Nanobody design against a Penicillium spindle pole body component

The target is a spindle pole body component from Penicillium, possibly a single domain of it: MHLLEQFISLRYELIDSLTAWVNNSYFIPPEAMAIVLDKASQDISLYEDLGNGRFYYNCDQIKHILSFASHELRKKQRLTRDILRIMDNLVVRLRQLQIN

The starting nanobody, numbered sequentially rather than by an antibody scheme, is: EVQLVESGGGLVQPGGSLRLSCAASGFTVSDLDMAWFRQAPGKEREFVAESILEELIVYGASVVGRFTMSRDDSKNTVYLQMNSLRAEDTAVYYCAAIEYLGASSYTTYWGQGTLVTVSS

The two are predicted to dock like this:
């Protein structure tokens, strides 16, 4: 239960950050965005075993996409159209993520 | 009008290969997230592959390492190369295009599907 509550909090916080960046309603530098995404990927690894194999693989897909977005942010140093599309995809995947 | 037309389905033996095609019209395939789904009889539609960008492609666990998604921008077409096919890959395969509308809204356009049967 403690781990489940931590995962739920992580998911909501990440969705909120991504949504704010996509909607241009809160600004931080691209490097700082990349750090947030890297941290989220590390944190998801702490919880990926909470569910079944489908949940584990969905978490793995999300981590792959987070890593790609982080790399692109550091490379491009701005929110490109491609990065915004990736963030939209992440929000949808995170909202659909179910332990079972 | 957005249209997606799948082709390339058929009957194949276990261990065989097929390449599915999805010809798109009404949009440019590089502008939307393109995906493949499949639905076996009596089962829910299952995620197979998604190309978020040309170089960012994710796969479902049951097909990773065996299926490869690609695209040809000159033909406005996406492909699914299916290798090492198994009986459990038997399904109707659907092409999809996902358009994000902002504020976490999206819509999905579906093709008609193409049947793949893996049988001895």
């Amino acid at each position: 239960m403690h781990l489940l509550e931590q995962f739920i909090s992580l998911r909501y916080e990440l969705i909120d950050s991504l949504t704010a960046w996509v909607n241009n309603s809160y600004f931080i530098p691209p490097e700082a965005m990349a750090i947030v995404l890297d941290k989220a990927s590390q944190d998801i690894s702490l919880y990926e075993d909470l569910g079944n194999g489908r949940f584990y693989y969905n978490c793995d897909q999300i981590k792959h996409i987070l890593s790609f977005a982080s790399h692109e942010l550091r490379k491009k140093q701005r929110l490109t159209r491609d990065i915004l599309r990736i963030m939209d995809n992440l929000v949808v995947r995170l909202r659909q993520l179910q332990i079972n | 009008e957005v249209q997606l037309v799948e082709s390339g389905g058929g009957l194949v033996q276990p261990g065989g290969s097929l390449r599915l095609s999805c010809a798109a019209s009404g949009f440019t395939v590089s502008d939307l997230d393109m995906a493949w789904f499949r639905q076996a009889p009596g089962k829910e539609r299952e995620f197979v592959a998604e190309s978020i960008l040309e170089e960012l492609i994710v796969y479902g666990a049951s097909v990773v390492g065996r299926f490869t998604m690609s695209r040809d921008d000159s033909k406005n077409t996406v492909y699914l190369q299916m290798n090492s096919l198994r009986a459990e890959d038997t399904a109707v395969y659907y092409c999809a295009a996902i358009e994000y509308l902002g504020a976490s809204s999206y819509t999905t356009y579906w093709g008609q599907g193409t049947l793949v049967t893996v049988s001895s």

None of these binders has been made or tested, so all structures and binding effects are predictions.

The first candidate carries D31N, L53I and L56Y and is predicted to bind much more weakly than the start, which remains the baseline. Binder Leu56 rests against target Phe68 and Ile86; the larger tyrosine trades Ile86 for Ile65 and hydrogen-bonds to the His64 backbone, while binder Glu55 loses Phe68. Ile53 keeps its predecessor's partners and residue 31 stays marginal, so position 56 is the likeliest cause.

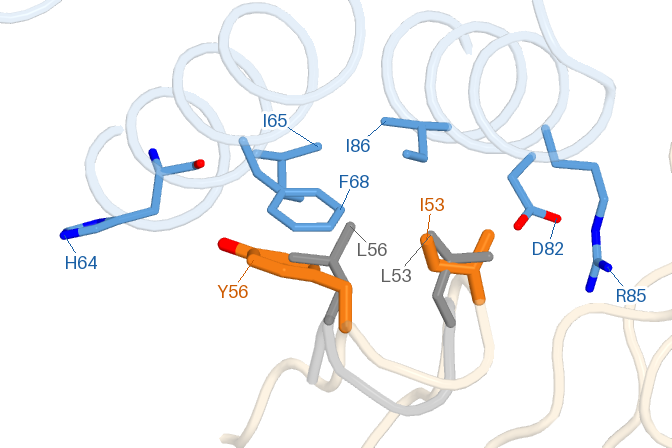
L53I and L56Y, with old side chains in gray, new ones in orange, and target residues including His64, Phe68 and Ile86 in blue. Each close-up shows one of several predicted models, with close polar atoms joined by dashes; the text follows the consensus of the predictions, so the two can differ.

With L53K and I57T, predicted affinity decreases sharply. Lys53 gains a salt bridge to target Asp82 but gives up the leucine's packing against Ile86, and binder Ser30 and Leu32 lose their backbone hydrogen bonds to target Arg85. Residue 57 has little contact either way. The new charge pair apparently cannot repay these losses.

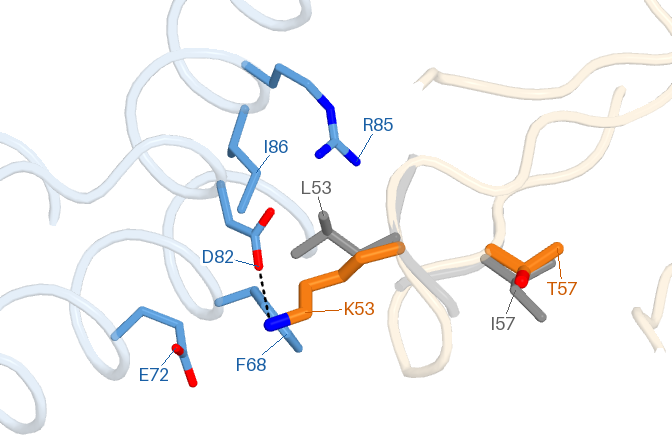
L53K and I57T with target Phe68, Asp82, Arg85 and Ile86.

Combining D33Y, V58L and A103K is predicted to be strongly deleterious. In the baseline, binder Asp33 forms a salt bridge with target Arg85 and a hydrogen bond with Asn89, Val58 meets target Ile65, and Ala103 grazes target Asn23. The candidate cannot be placed reliably, so its contacts offer no explanation.

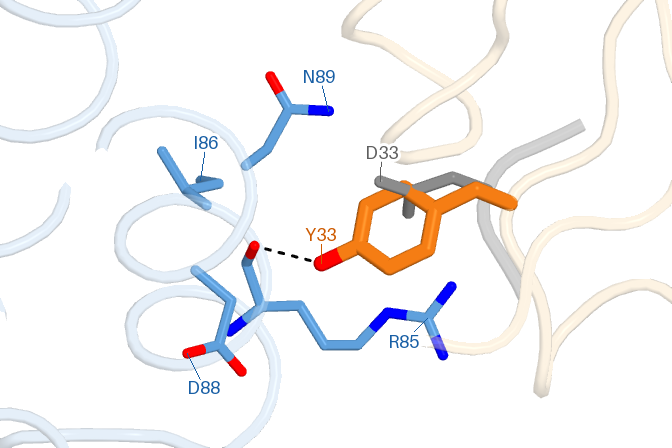
D33Y with target Arg85, Ile86, Asp88 and Asn89.

The modelled interaction gets weaker with L32W and Y100Q. Tyr100, in the binder's CDR3, lies across target Asp88, Asn89 and Val92 and hydrogen-bonds to Asn89; glutamine retains only the Asp88 contact. Trp32 preserves the backbone bond to target Arg85, which points toward the lost tyrosine, although binder Arg71 also comes close to the like-charged Arg85.

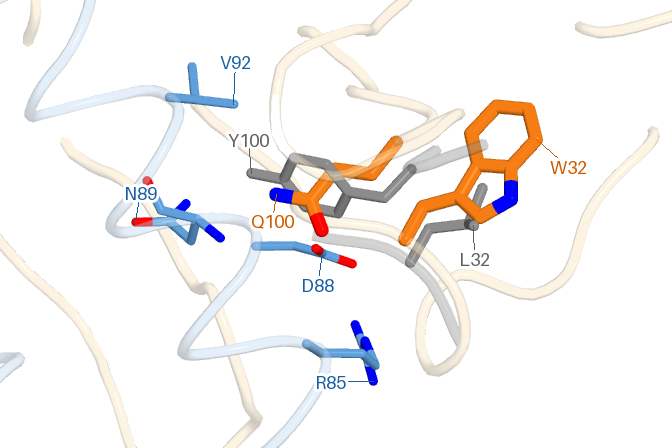
Y100Q and L32W beside target Arg85, Asp88, Asn89 and Val92.

E55D alone is predicted to bind more tightly and becomes the baseline. This CDR2 side chain shortens by one methylene, keeping its charge and its contact with target Phe68. Around target Arg85, the backbone hydrogen bond passes from binder Leu32 to Asp31, and binder Asp33 and Tyr100 gain packing, so the benefit may be indirect.

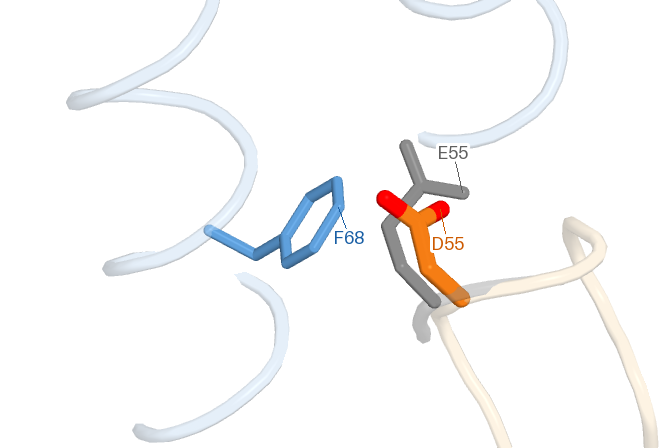
E55D next to target Phe68.

Next come Y59R and Y100L, and predicted affinity decreases greatly. Residue 59 bonds to target Tyr57 and Gln61 through its backbone, which arginine still does. Leu100 loses target Arg85, Val92 and the hydrogen bond to Asn89, plausibly because it has neither a broad ring nor a hydroxyl. Binder Ser104 also loses its bond to target Thr19.

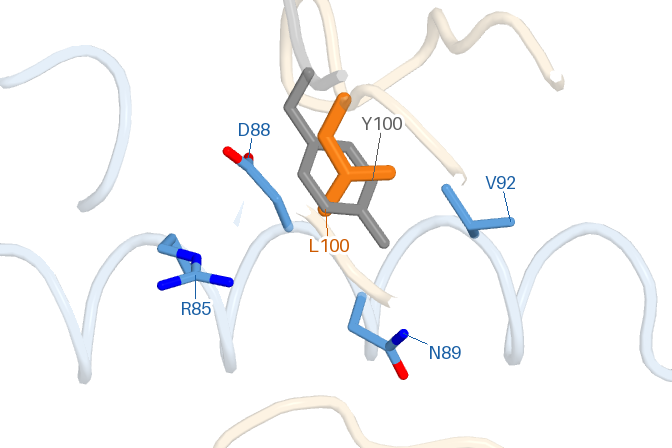
Y100L with target Arg85, Asp88, Asn89 and Val92.

The pair L56Y and Y100A is predicted to bind far more weakly. It alters both the leucine against target Phe68 and Ile86 and the ring over target Asn89. Disturbing both patches could be costly, but no trustworthy pose emerges to show how.

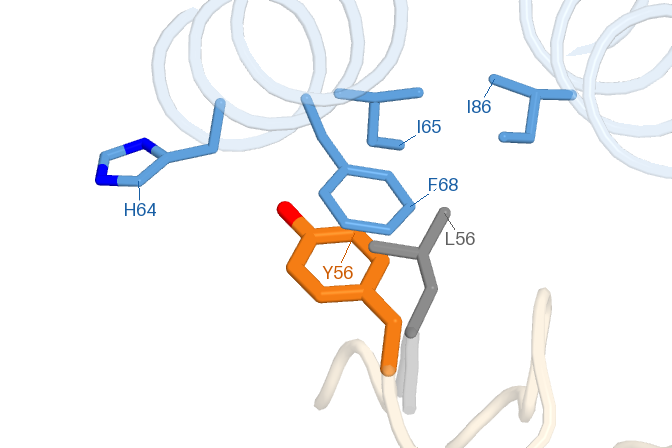
L56Y among target His64, Ile65, Phe68 and Ile86.

V58N with Y106V is predicted to be deleterious. Asn58 still touches target Ile65, but sets a polar amide against a hydrocarbon side chain. Val106 only brushes target Val92, where tyrosine packed and also hydrogen-bonded to Gln96. CDR3 bonds to target Thr19 and Asn23 disappear too, and either replacement could be responsible.

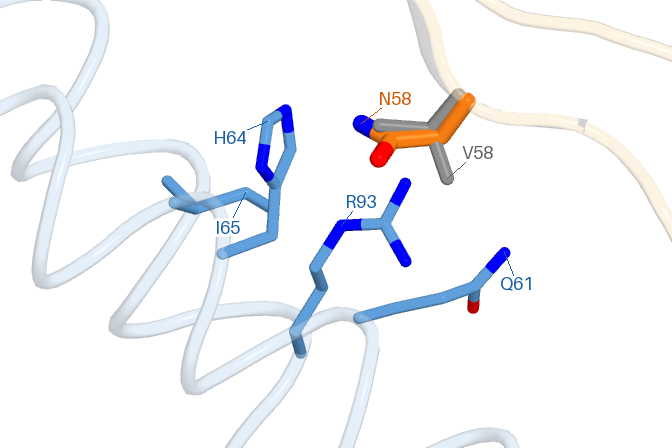
V58N near target Gln61, His64, Ile65 and Arg93.

For L32W, Y59D and Y100T together, the modelled interaction gets much weaker. In the baseline, Leu32 hardly reaches the target and Tyr59 bonds through its backbone, whereas Tyr100 packs along a target helix. Threonine seems too small to do likewise, though the pose is too uncertain to confirm this.

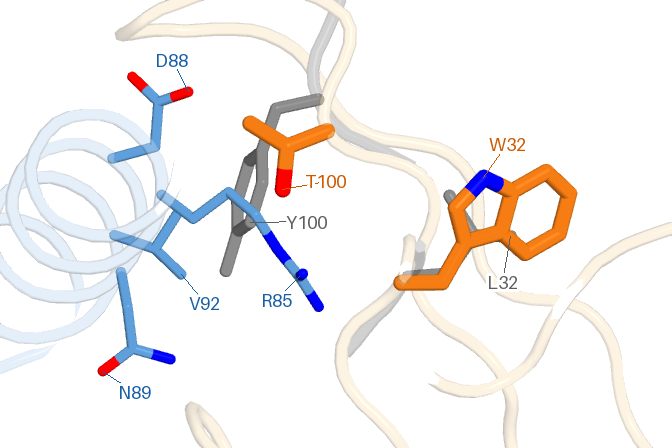
Y100T and L32W with target Arg85, Asp88, Asn89 and Val92.

With S30R and D33T, predicted affinity increases, and both join E55D in the baseline. Arg30 keeps the backbone bond to target Arg85, while Thr33 gives up the salt bridge to Arg85 and the hydrogen bond to Asn89. Binder Leu53 gains packing against target Arg85, as does Val64 against target Tyr57, but Tyr106 loses its bond to target Gln96. These contacts do not clearly explain the gain.

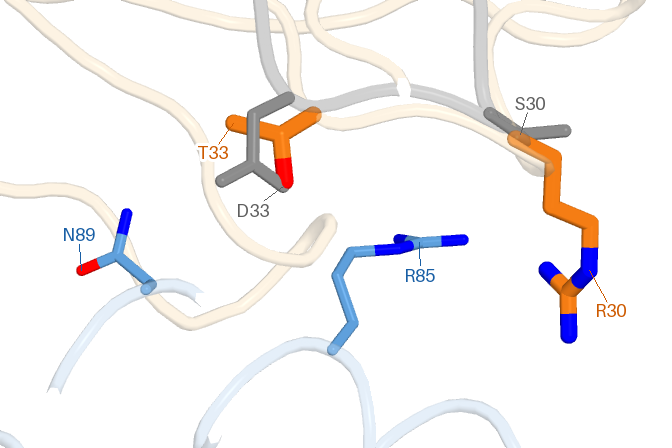
D33T and S30R beside target Arg85 and Asn89.

A candidate with R30S, T33D and I57T is predicted to bind more weakly. The reversions restore Asp33's polar contacts with target Arg85 and Asn89, and binder Leu53 loses Arg85 again. Residue 57 makes no stable contact in either form. This fits a preference for Arg30 with Thr33, although I57T might act through loop shape.

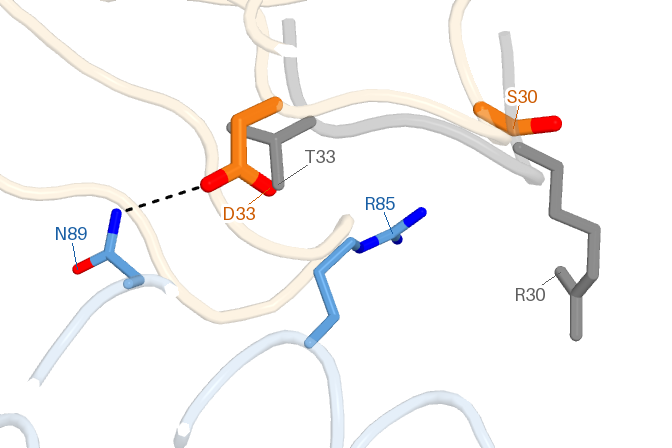
T33D and R30S beside target Arg85 and Asn89.

R30W plus L56V is predicted to be highly deleterious. Trp30 keeps the backbone bond to target Arg85 but removes a positive charge. The shorter Val56 touches target Phe68 without reaching Ile86, and binder Leu53 loses Phe68. Extra packing by binder Val58 and Tyr100 apparently fails to compensate.

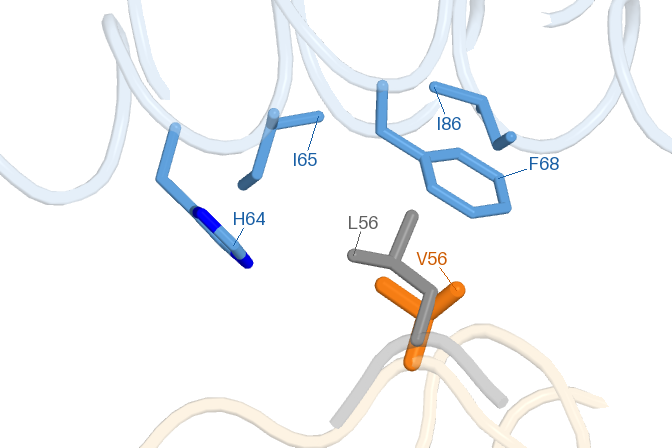
L56V among target His64, Ile65, Phe68 and Ile86.

With the single replacement Y100F, the modelled interaction gets weaker. The ring still covers target Arg85, Asp88 and Asn89 and even adds Val92, but cannot hydrogen-bond to Asn89. Binder Ser104 also loses a bond to target Arg95. Since only the hydroxyl is removed, its polar contact probably matters beyond the ring's packing.

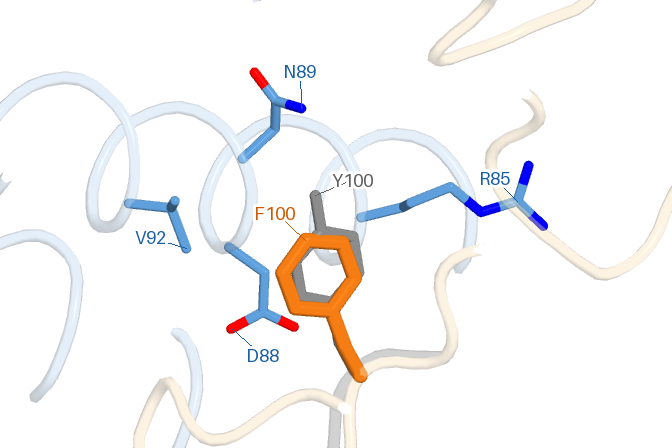
Y100F with target Arg85, Asp88, Asn89 and Val92.

The combination of L53V, E54P and A103G is predicted to be beneficial, and all three enter the baseline. Val53 leaves target Phe68 but keeps Asp82, Arg85 and Ile86. Pro54 makes only glancing contact, and backbone bonds go missing between residue 103 and target Asn23 and between Ile52 and target Arg85. In exchange, binder Leu56 gains target Ile65 and Val58 gains target Gln61. Proline may hold CDR2 in a better-fitting shape, but no replacement is isolated here.

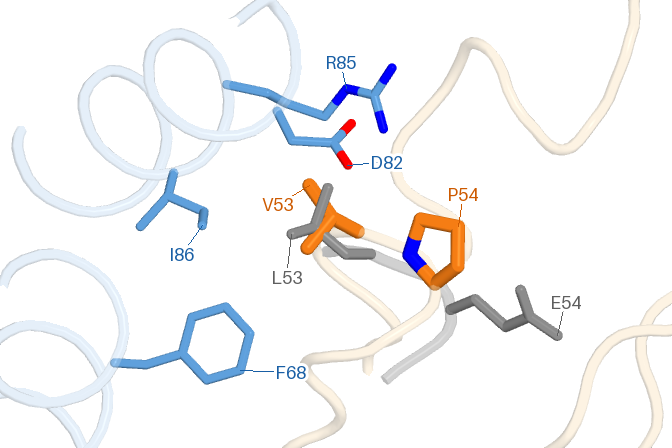
L53V and E54P near target Phe68, Asp82, Arg85 and Ile86.

On adding D31T, Y100P and Y106R, predicted affinity decreases. Thr31 loses the aspartate's salt bridge to target Arg81 and backbone bond to Arg85, while Pro100 retains only Arg85. Arg106 swaps packing against target Val92 for a salt bridge to Asp88, which seems insufficient to offset the losses.

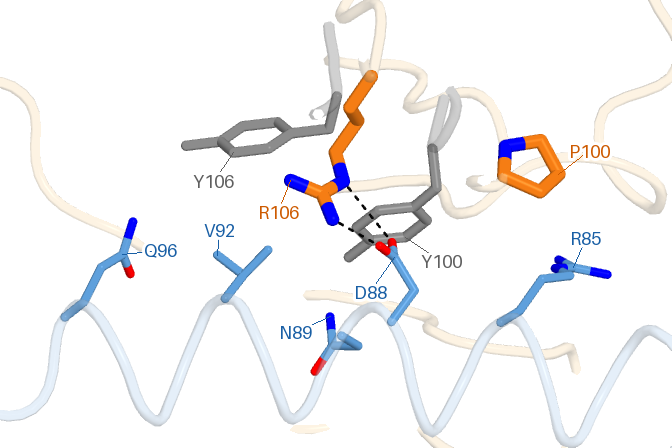
Y100P and Y106R with target Arg85, Asp88, Asn89, Val92 and Gln96.

The candidate bearing L56W, Y100H and Y106W is predicted to bind much more weakly. Tryptophan may be too bulky where Leu56 meets target Ile65, Phe68 and Ile86, but both CDR3 tyrosines change as well, and without a dependable pose the cause stays open.

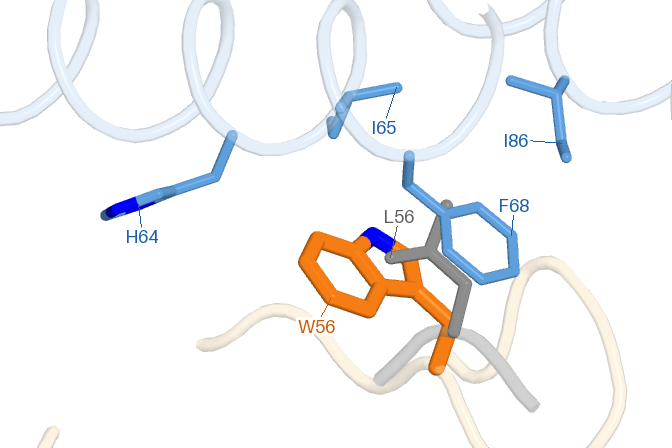
L56W among target His64, Ile65, Phe68 and Ile86.

With L56R and Y100W, the modelled interaction gets far weaker. Arginine would bring charge to the leucine's hydrophobic patch, and tryptophan lacks the hydroxyl that bonds to target Asn89. Both explanations are inferences, since this complex is also poorly defined.

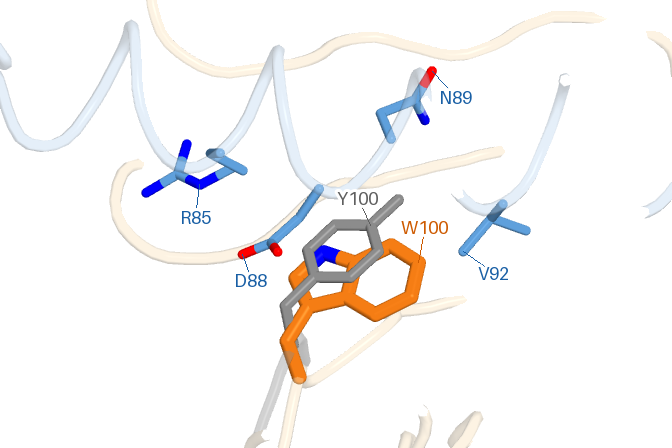
Y100W laid onto the earlier design's pose, with target Arg85, Asp88, Asn89 and Val92.

The best design overall carries S30R, D33T, L53V, E54P, E55D and A103G. Its interface is confidently modelled, and it is predicted to bind much more tightly than the start: EVQLVESGGGLVQPGGSLRLSCAASGFTVRDLTMAWFRQAPGKEREFVAESIVPDLIVYGASVVGRFTMSRDDSKNTVYLQMNSLRAEDTAVYYCAAIEYLGGSSYTTYWGQGTLVTVSS

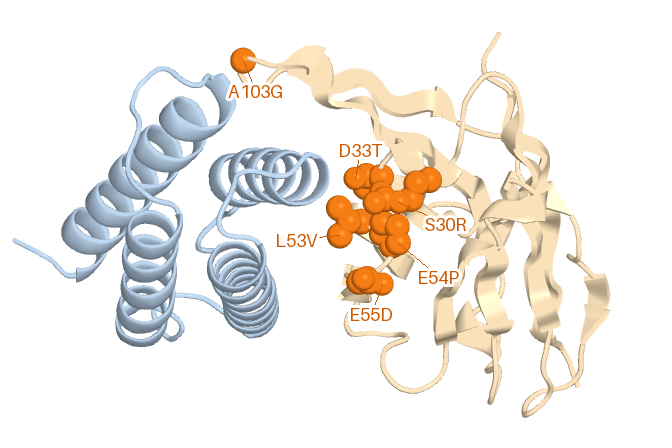
The final complex, with the target pale blue, the binder pale orange, and side chains that differ from the start as orange spheres.

The predictions favor medium-sized aliphatic side chains in CDR2, where binder Ile52, Val53, Leu56 and Val58 together cover target Ile65, Phe68 and Ile86. Aspartate is preferred to glutamate at 55. In CDR3 they favor Tyr100, with its ring against the target helix and its hydroxyl bonded to Asn89, alongside Tyr106 against target Val92.

Complementary charges surround this packing in the final model: binder Arg30, Asp31 and Glu50 pair with target Asp82, Arg81 and Arg93, respectively. The backbone of binder Tyr59 also holds target Tyr57 and Gln61.

The predictions argue against replacing Tyr100, even with phenylalanine. Aromatic, charged or shorter residues at 56 also fare poorly, though always alongside other replacements. Nor do they favor sacrificing packing for a salt bridge: the candidates that gain one through Lys53, Arg106 or a restored Asp33 are all predicted to bind more weakly.